# Shaping a small helical binder for a plant BAR domain

A tyrosine sits midway along the helical surface of this site, with a cysteine and an arginine about a turn away. It belongs to the target, a BAR domain-containing protein from flowering plants (Mesangiospermae). The binder is an 87-residue miniprotein with two helices joined by a loop.

Target sequence: MQGGMMFARLDDSPMFRQQIQAFEEDAETLRDKCLKFYKGCRKYTEGLGEAYDKNIAFASSLETFGGGHNDPVAVSFGGPDMVQFAIALREIGTYKEVLRSQVEQILNDRLLHMASIDHQNGRSSEAF

Starting binder: MLEEAERRYREAERREEEAEERFLRSDRRVKEAAARLRRLGGSASDEDLDRAERVKRDFFRDLRAFLFAFREYLEAERRLREARRRQ

Folding the sequences together gives this model.
């Protein structure tokens, strides 16, 4: 009766087979959850970054078209309105980066903590 | 500035890909260890159980390393985008 915290030798009993199954299922569950989070988070943050880059590029085009107060063509086509749109696009980009940063910090820190807890459970179930 | 951020991003991406591959190999070793214990059943020695426990430890070590490398990749990507905006 010596293996309380590891694979215990219980002969070929239902309890021993449950230990093997739990070992494999726990690893599979954790792998699946972590890989799904990884794929989703990477795809989402890359998409936000790309959208931000396009917003900045479009804002720059609007500023070039409308931002020269010396350009009579730009004044004729509503240059101040074009500059206002560019400001809004840049502000939206800023909020996207804040959201991305918050998602990365919160979710990534929680996943790292969870992976550490599973390894540290050698002595007690009081961990948390 | 931009060139350094690009270099750090490429390095972080490479390290993250390597850590992912290592983690997936460790996951396969867990499956192999479980299958071996099932075949041995009551015939499994103490050394067989110790080997399976080492595989379990390696799985969590490699998972932590992968998640850490992913965090570093996200930070490098953020810094790269910030550097591009300052142009």
């Amino acid at each position: 009766m010596q293996g309380g915290m590891m694979f215990a030798r219980l002969d070929d009993s239902p309890m021993f087979r449950q230990q093997i199954q739990a070992f494999e299922e726990d690893a599979e569950t954790l792998r699946d959850k972590c890989l799904k989070f990884y794929k989703g988070c990477r795809k989402y943050t890359e998409g936000l970054g790309e959208a931000y880059d396009k917003n900045i590029a479009f804002a720059s085009s609007l500023e070039t078209f409308g931002g020269g107060h010396n350009d009579p063509v730009a004044v004729s086509f509503g240059g101040p309105d074009m500059v206002q749109f560019a400001i809004a696009l840049r502000e939206i980009g800023t909020y996207k980066e804040v959201l991305r940063s918050q998602v990365e910090q919160i979710l990534n820190d929680r996943l790292l903590h969870m992976a550490s807890i599973d390894h540290q459970n050698g002595r007690s179930s009081e961990a948390f | 500035m931009l060139e350094e951020a690009e270099r750090r991003y490429r390095e972080a991406e490479r390290r993250e890909e390597e850590a992912e591959e290592r983690f997936l190999r460790s996951d396969r070793r867990v499956k192999e260890a479980a299958a071996r214990l099932r075949r041995l059943g009551g015939s499994a020695s103490d050394e067989d159980l110790d080997r399976a426990e080492r595989v379990k430890r390696d799985f969590f070590r490699d998972l932590r390393a992968f998640l850490f490398a992913f965090r570093e990749y996200l930070e490098a990507e953020r810094r790269l985008r910030e550097a591009r905006r300052r142009q």

Nothing here is measured in a lab: every structure and outcome is computed. Each variant is built on the best design so far, the current lead, and compared with it. Edited positions always belong to the binder.

## Y73I

Q: Y73, on the second helix, rests against target R42. Which bin suits Y73I: stronger binder, weaker binder, or no change?

A: Weaker, by prediction. Isoleucine hardly reaches R42, and binder E13 and E16 lose their salt bridges to it. The broad ring probably helps hold that arginine in place.

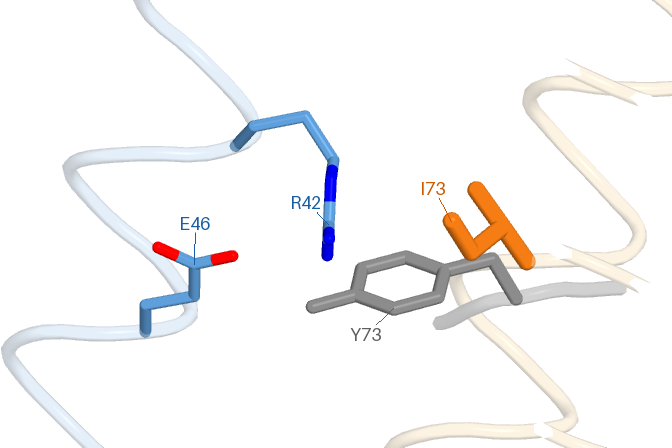
Y73I beside target R42 and E46, with the old side chain gray, the new one orange and target residues blue. In every panel, a dashed line is a polar contact in that particular model; the discussion ignores those that don't recur across predictions.

## F70Y/R71K/R81Q

Q: On the second helix, F70 covers target Y38, C41 and R42, R71 meets target N108, and R81 bonds to target G49 and D53. Would F70Y/R71K/R81Q tighten or loosen the grip?

A: It is predicted to loosen it greatly. No reliable bound arrangement emerges, so contacts cannot say which edit is responsible.

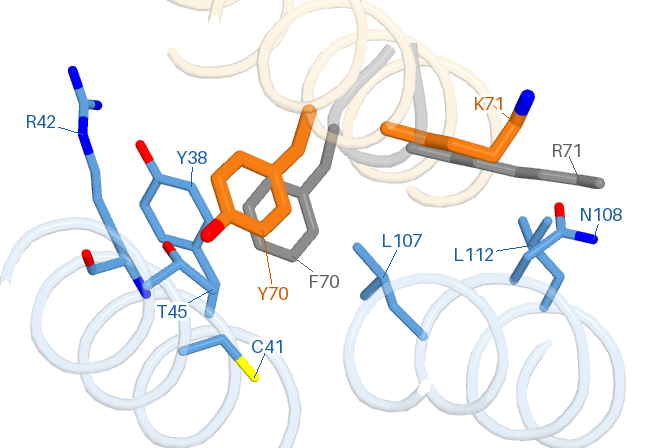
F70Y and R71K with target Y38, C41, R42 and N108.

## S45T

Q: Loop residue S45 only grazes target R9. Is binding enhanced by S45T?

A: No, predicted binding is essentially unaltered, and the starting design stays. Threonine also just grazes R9, so its extra methyl apparently finds little to do.

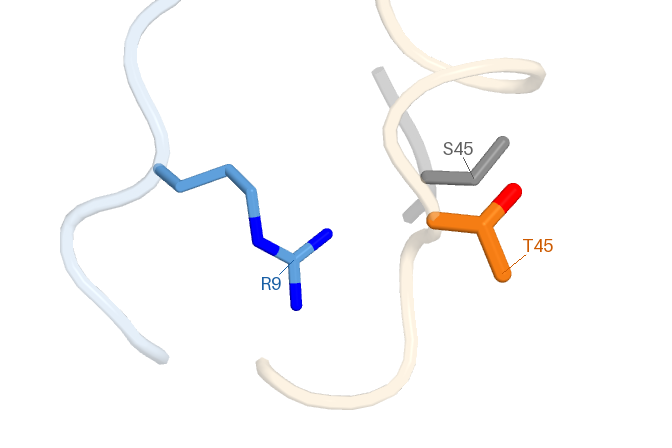
S45T near target R9.

## R81V

Q: R81 hydrogen-bonds to the backbone of target G49 and forms a salt bridge with target D53. Does R81V alone give a stronger binder, a weaker one, or no change?

A: A weaker one, as modelled. Valine merely brushes target R100, and likely lacks the reach and charge that both bonds require.

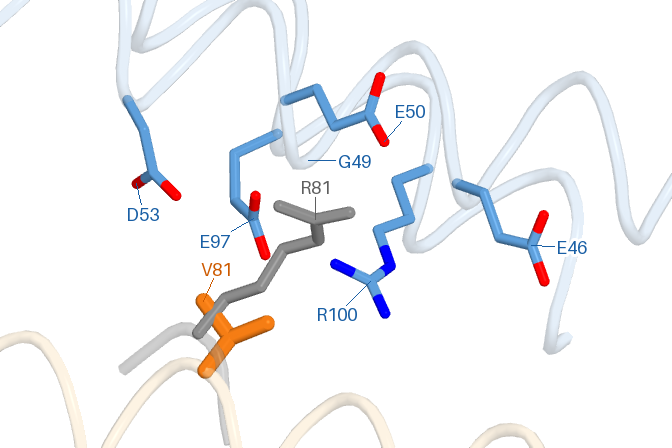
R81V with target G49, D53 and R100.

## E53Y/R71D/L74F

Q: Along the second helix, E53 touches target M6, R71 target N108 and L74 target E104. Would E53Y/R71D/L74F tighten or loosen the grip?

A: Loosen it sharply, the prediction says. F74 contacts target T45 and E104, but Y53 and D71 scarcely engage. An aspartate near the acidic E104 may be unwelcome, though that edit is not isolated.

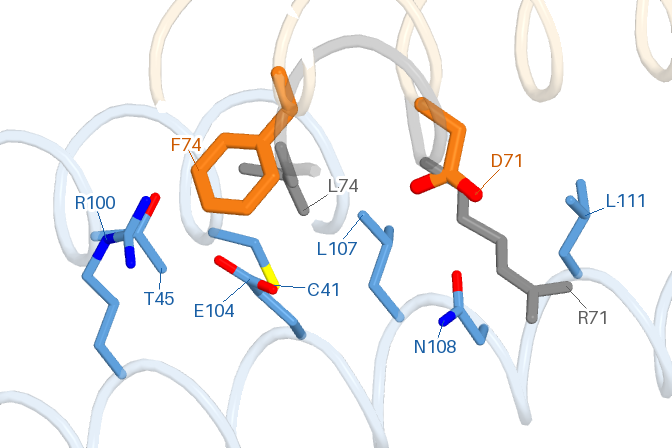
L74F and R71D with target T45, E104 and N108.

## R64Y

Q: R64, midway along the second helix, lies against target S116. Is binding enhanced by R64Y?

A: Yes, predicted binding improves, and this becomes the current lead. Tyrosine settles against target L111 and M114, while binder F66 and L67 gain contact with target C34. A ring plausibly suits this hydrophobic patch better than a charged side chain does.

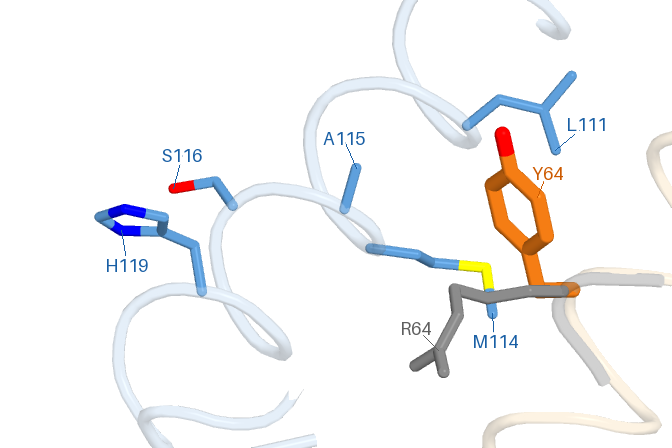
R64Y with target L111, M114 and S116.

## E53L/Y64K/L67W/R81V

Q: E53 touches target M6, Y64 covers target L111 and M114, and L67 meets target C34, L107 and M114. R81 now sits near the like-charged target R100. Is E53L/Y64K/L67W/R81V stronger, weaker, or unchanged?

A: Much weaker, by computation. L53 adds target F7 and W67 spreads onto target F37 and Y38, but K64 finds no lasting partner and V81 hardly engages. Losing the ring at 64 is one plausible cause.

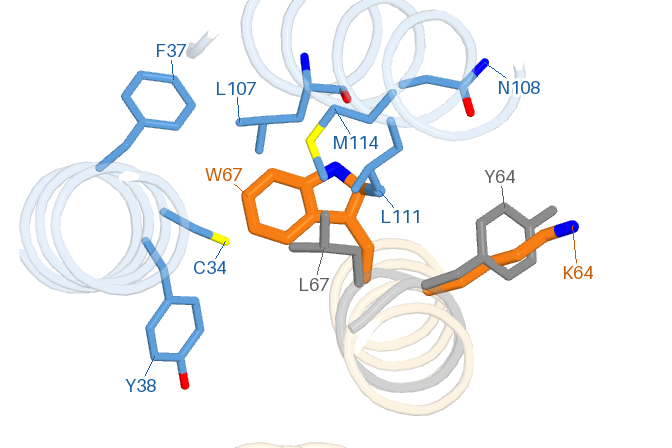
L67W and Y64K with target C34, F37, Y38, L111 and M114.

## R57A/D58N/F60E/F70A

Q: R57 and D58, on the second helix, have no consistent partners. F60 touches target L30, and F70 spans target Y38, C41, R42 and L107. Would R57A/D58N/F60E/F70A tighten or loosen the grip?

A: The modelled grip loosens. A57 and N58 stay unengaged, E60 pairs with target R123, and A70 keeps only Y38. The new salt bridge probably cannot repay the lost hydrophobic contact.

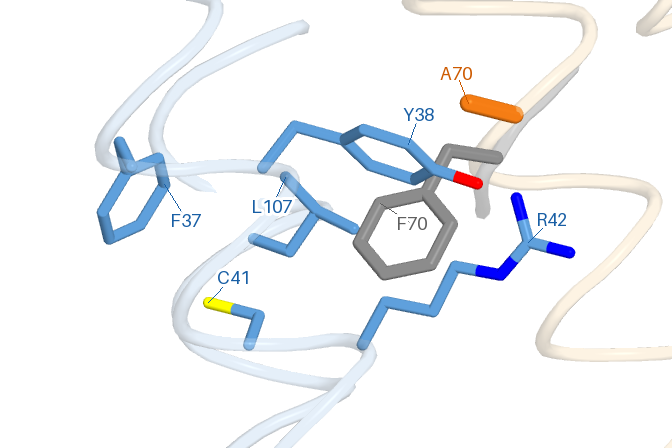
F70A with target Y38, C41, R42 and L107.

## K56F

Q: K56, on the second helix, leans on target F23. Is binding enhanced by K56F?

A: No, it is expected to stay about the same, so the current lead stands. The ring adds target M6 and F7, but binder V30 and A33 lose contact with target F23. The gains and losses may cancel.

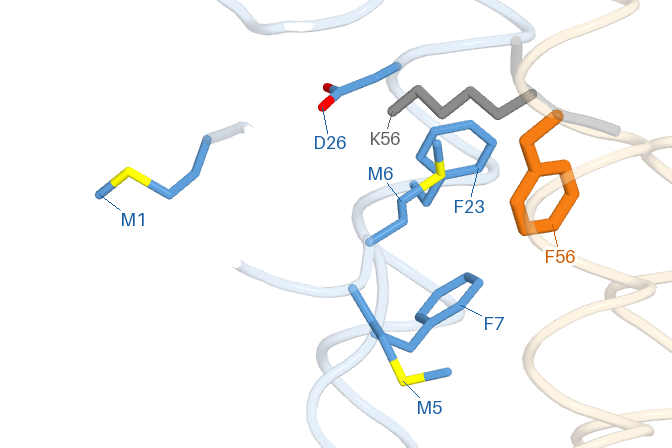
K56F with target M6, F7 and F23.

## E13L/F68G/L74K

Q: E13, on the first helix, forms a salt bridge with target R42. F68 skims target L111, and L74 touches target T45, with a backbone hydrogen bond to target R100. Is E13L/F68G/L74K stronger, weaker, or unchanged?

A: Far weaker, in the prediction. K74 bonds to target T45 and E104, but L13 gives up the salt bridge, G68 has no steady partner, and binder Y64 leaves its patch. Glycine may also destabilize the helix.

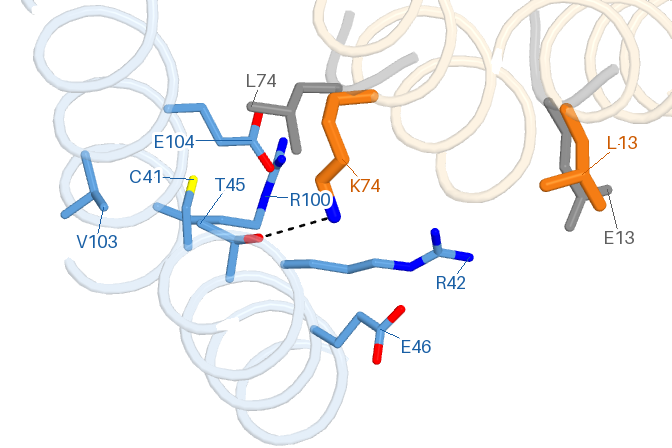
L74K and E13L with target R42, T45 and E104.

## A44L/E53L/F66Y

Q: Loop residue A44 brushes target F16, E53 touches target M6, and F66 lies against target C34 and Y38. Would A44L/E53L/F66Y tighten or loosen the grip?

A: The computed grip loosens drastically. The binder cannot be placed with any certainty, leaving the cause unresolved.

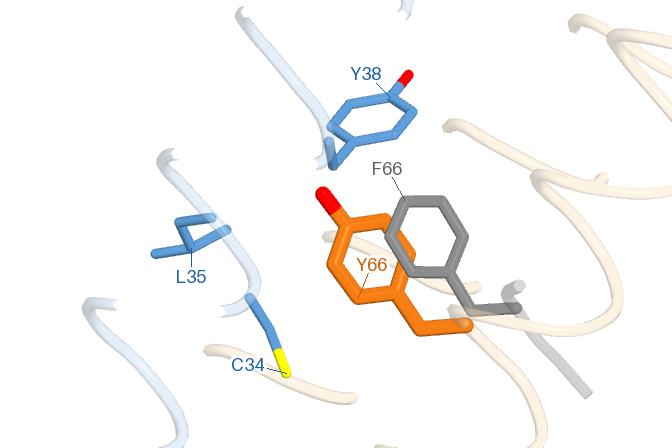
F66Y with target C34, L35 and Y38.

## E16D/R57F/F59V

Q: E16, on the first helix, hydrogen-bonds to target Y38 and pairs with target R42. R57 has no regular partner, and F59 covers target A27, L30 and R31. Is binding enhanced by E16D/R57F/F59V?

A: Yes, as predicted it is enhanced, and all three edits enter the current lead. D16 keeps the bond to Y38, F57 skims target D118, and V59 makes no stable contact. Binder F60 shifts from target L30 to M114. These contacts do not clearly explain the gain.

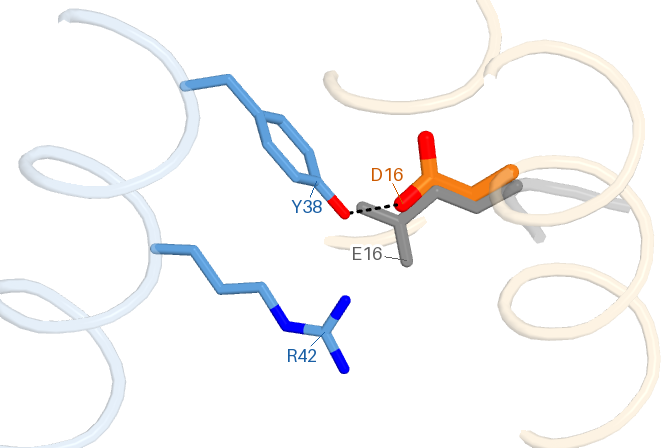
E16D with target Y38 and R42.

## K56F/R61S/Y64H/F70L

Q: K56 now meets target M1 and M5, and R61, on the same helix, is unengaged. Y64 covers target L111 and M114, while F70 spans target Y38, C41, R42 and L107. Is K56F/R61S/Y64H/F70L stronger, weaker, or unchanged?

A: Stronger, by prediction, and it becomes the current lead. F56 contacts target M6, F23, D26 and A27. S61 and H64 both hydrogen-bond to target D118, H64 touches target M114, A115 and F128, and L70 keeps its predecessor's partners. Adding polar bonds while retaining hydrophobic contact may explain the gain, but no single edit can claim it.

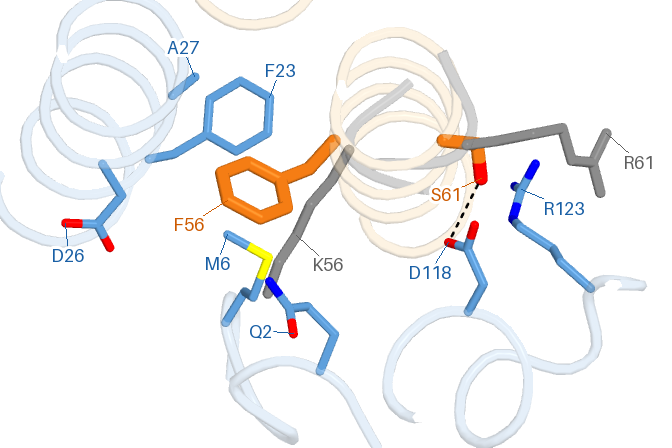
K56F and R61S with target M6, F23, D26, A27 and D118.

## D27Q/G42M/F57G/R81Y

Q: D27, on the first helix, pairs with target R31, and loop residue G42 skims target L10, D11 and D12. F57 now touches target Q2 and N121, and R81 pairs with target D53. Would D27Q/G42M/F57G/R81Y tighten or loosen the grip?

A: Loosen it severely, as modelled, with no dependable complex to inspect. Removing the charges behind those salt bridges could contribute, as could putting glycine in a helix.

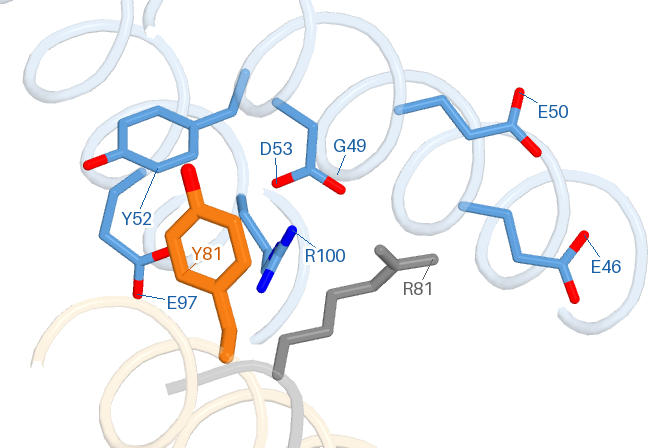
R81Y with target G49, E50, D53 and R100.

## A52M/F66L/F68V/E77Q

Q: On the second helix, A52 touches target F7, F66 target Y38 and F68 target F128, while E77 forms a salt bridge with target R100. Is binding enhanced by A52M/F66L/F68V/E77Q?

A: No, predicted binding is greatly diminished. M52 and L66 keep their partners, V68 loses F128, and Q77 hydrogen-bonds to target T45 and R100. The binder shifts and loses hydrogen bonds to target R31, so the damage seems to spread beyond the edited positions.

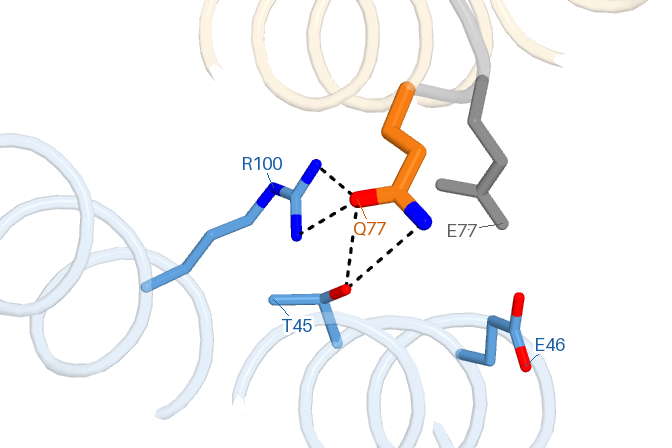
E77Q with target T45, E46 and R100.

## L74S

Q: L74 rests against target T45, and its backbone bonds to target R100. Is L74S stronger, weaker, or unchanged?

A: Much weaker, by computation. Serine only grazes target R42 and E104, and binder D16 loses its hold on target Y38 and R42. Leucine's size and shape probably help seat this end of the interface, which would also fit the poor showing of variants containing F74 or K74.

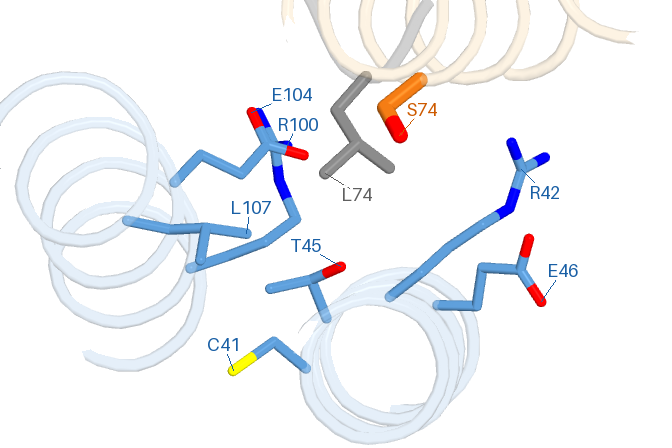
L74S with target R42, T45, R100 and E104.

## The best design

The best design carries E16D/K56F/R57F/F59V/R61S/R64H/F70L. It is predicted to bind far better than the start, with a confidently modelled interface.

Final binder: MLEEAERRYREAERRDEEAEERFLRSDRRVKEAAARLRRLGGSASDEDLDRAERVFFDVFSDLHAFLFALREYLEAERRLREARRRQ

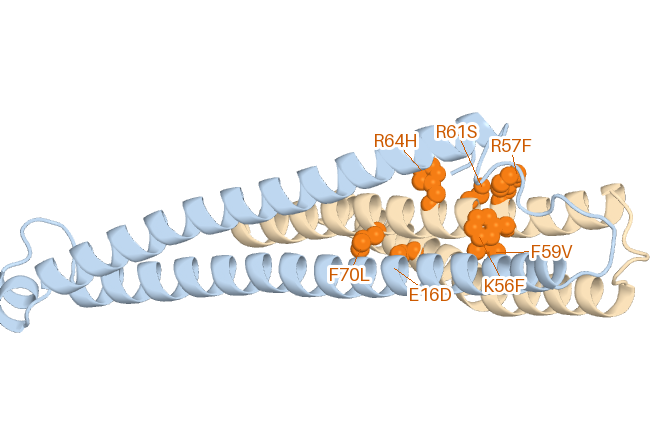
The final complex, with the target pale blue, the binder pale orange and side chains that differ from the start as orange spheres.

## What this target wants

The predictions favor a hydrophobic stripe along the binder's second helix. F56 meets target F23, F60 and L63 meet target L30, and F66, L67 and L70 surround target Y38. Position 64 does well with a ring against target M114, either tyrosine or, alongside other edits, histidine.

Single edits support keeping tyrosine at 73 against target R42, leucine at 74 against target T45, and a long, positive arginine at 81 near target D53. The best model also places acidic binder residues 16, 27 and 77 opposite target R42, R31 and R100, and hydrogen-bond donors at 61 and 64 beside target D118.

The predictions discourage shrinking positions 73, 74 or 81. Less certainly, since these edits come in groups, they disfavor glycine within the second helix, charges at 60 or 64, and alanine at 70. Extra local contacts are no guarantee of better predicted binding when partners elsewhere are lost.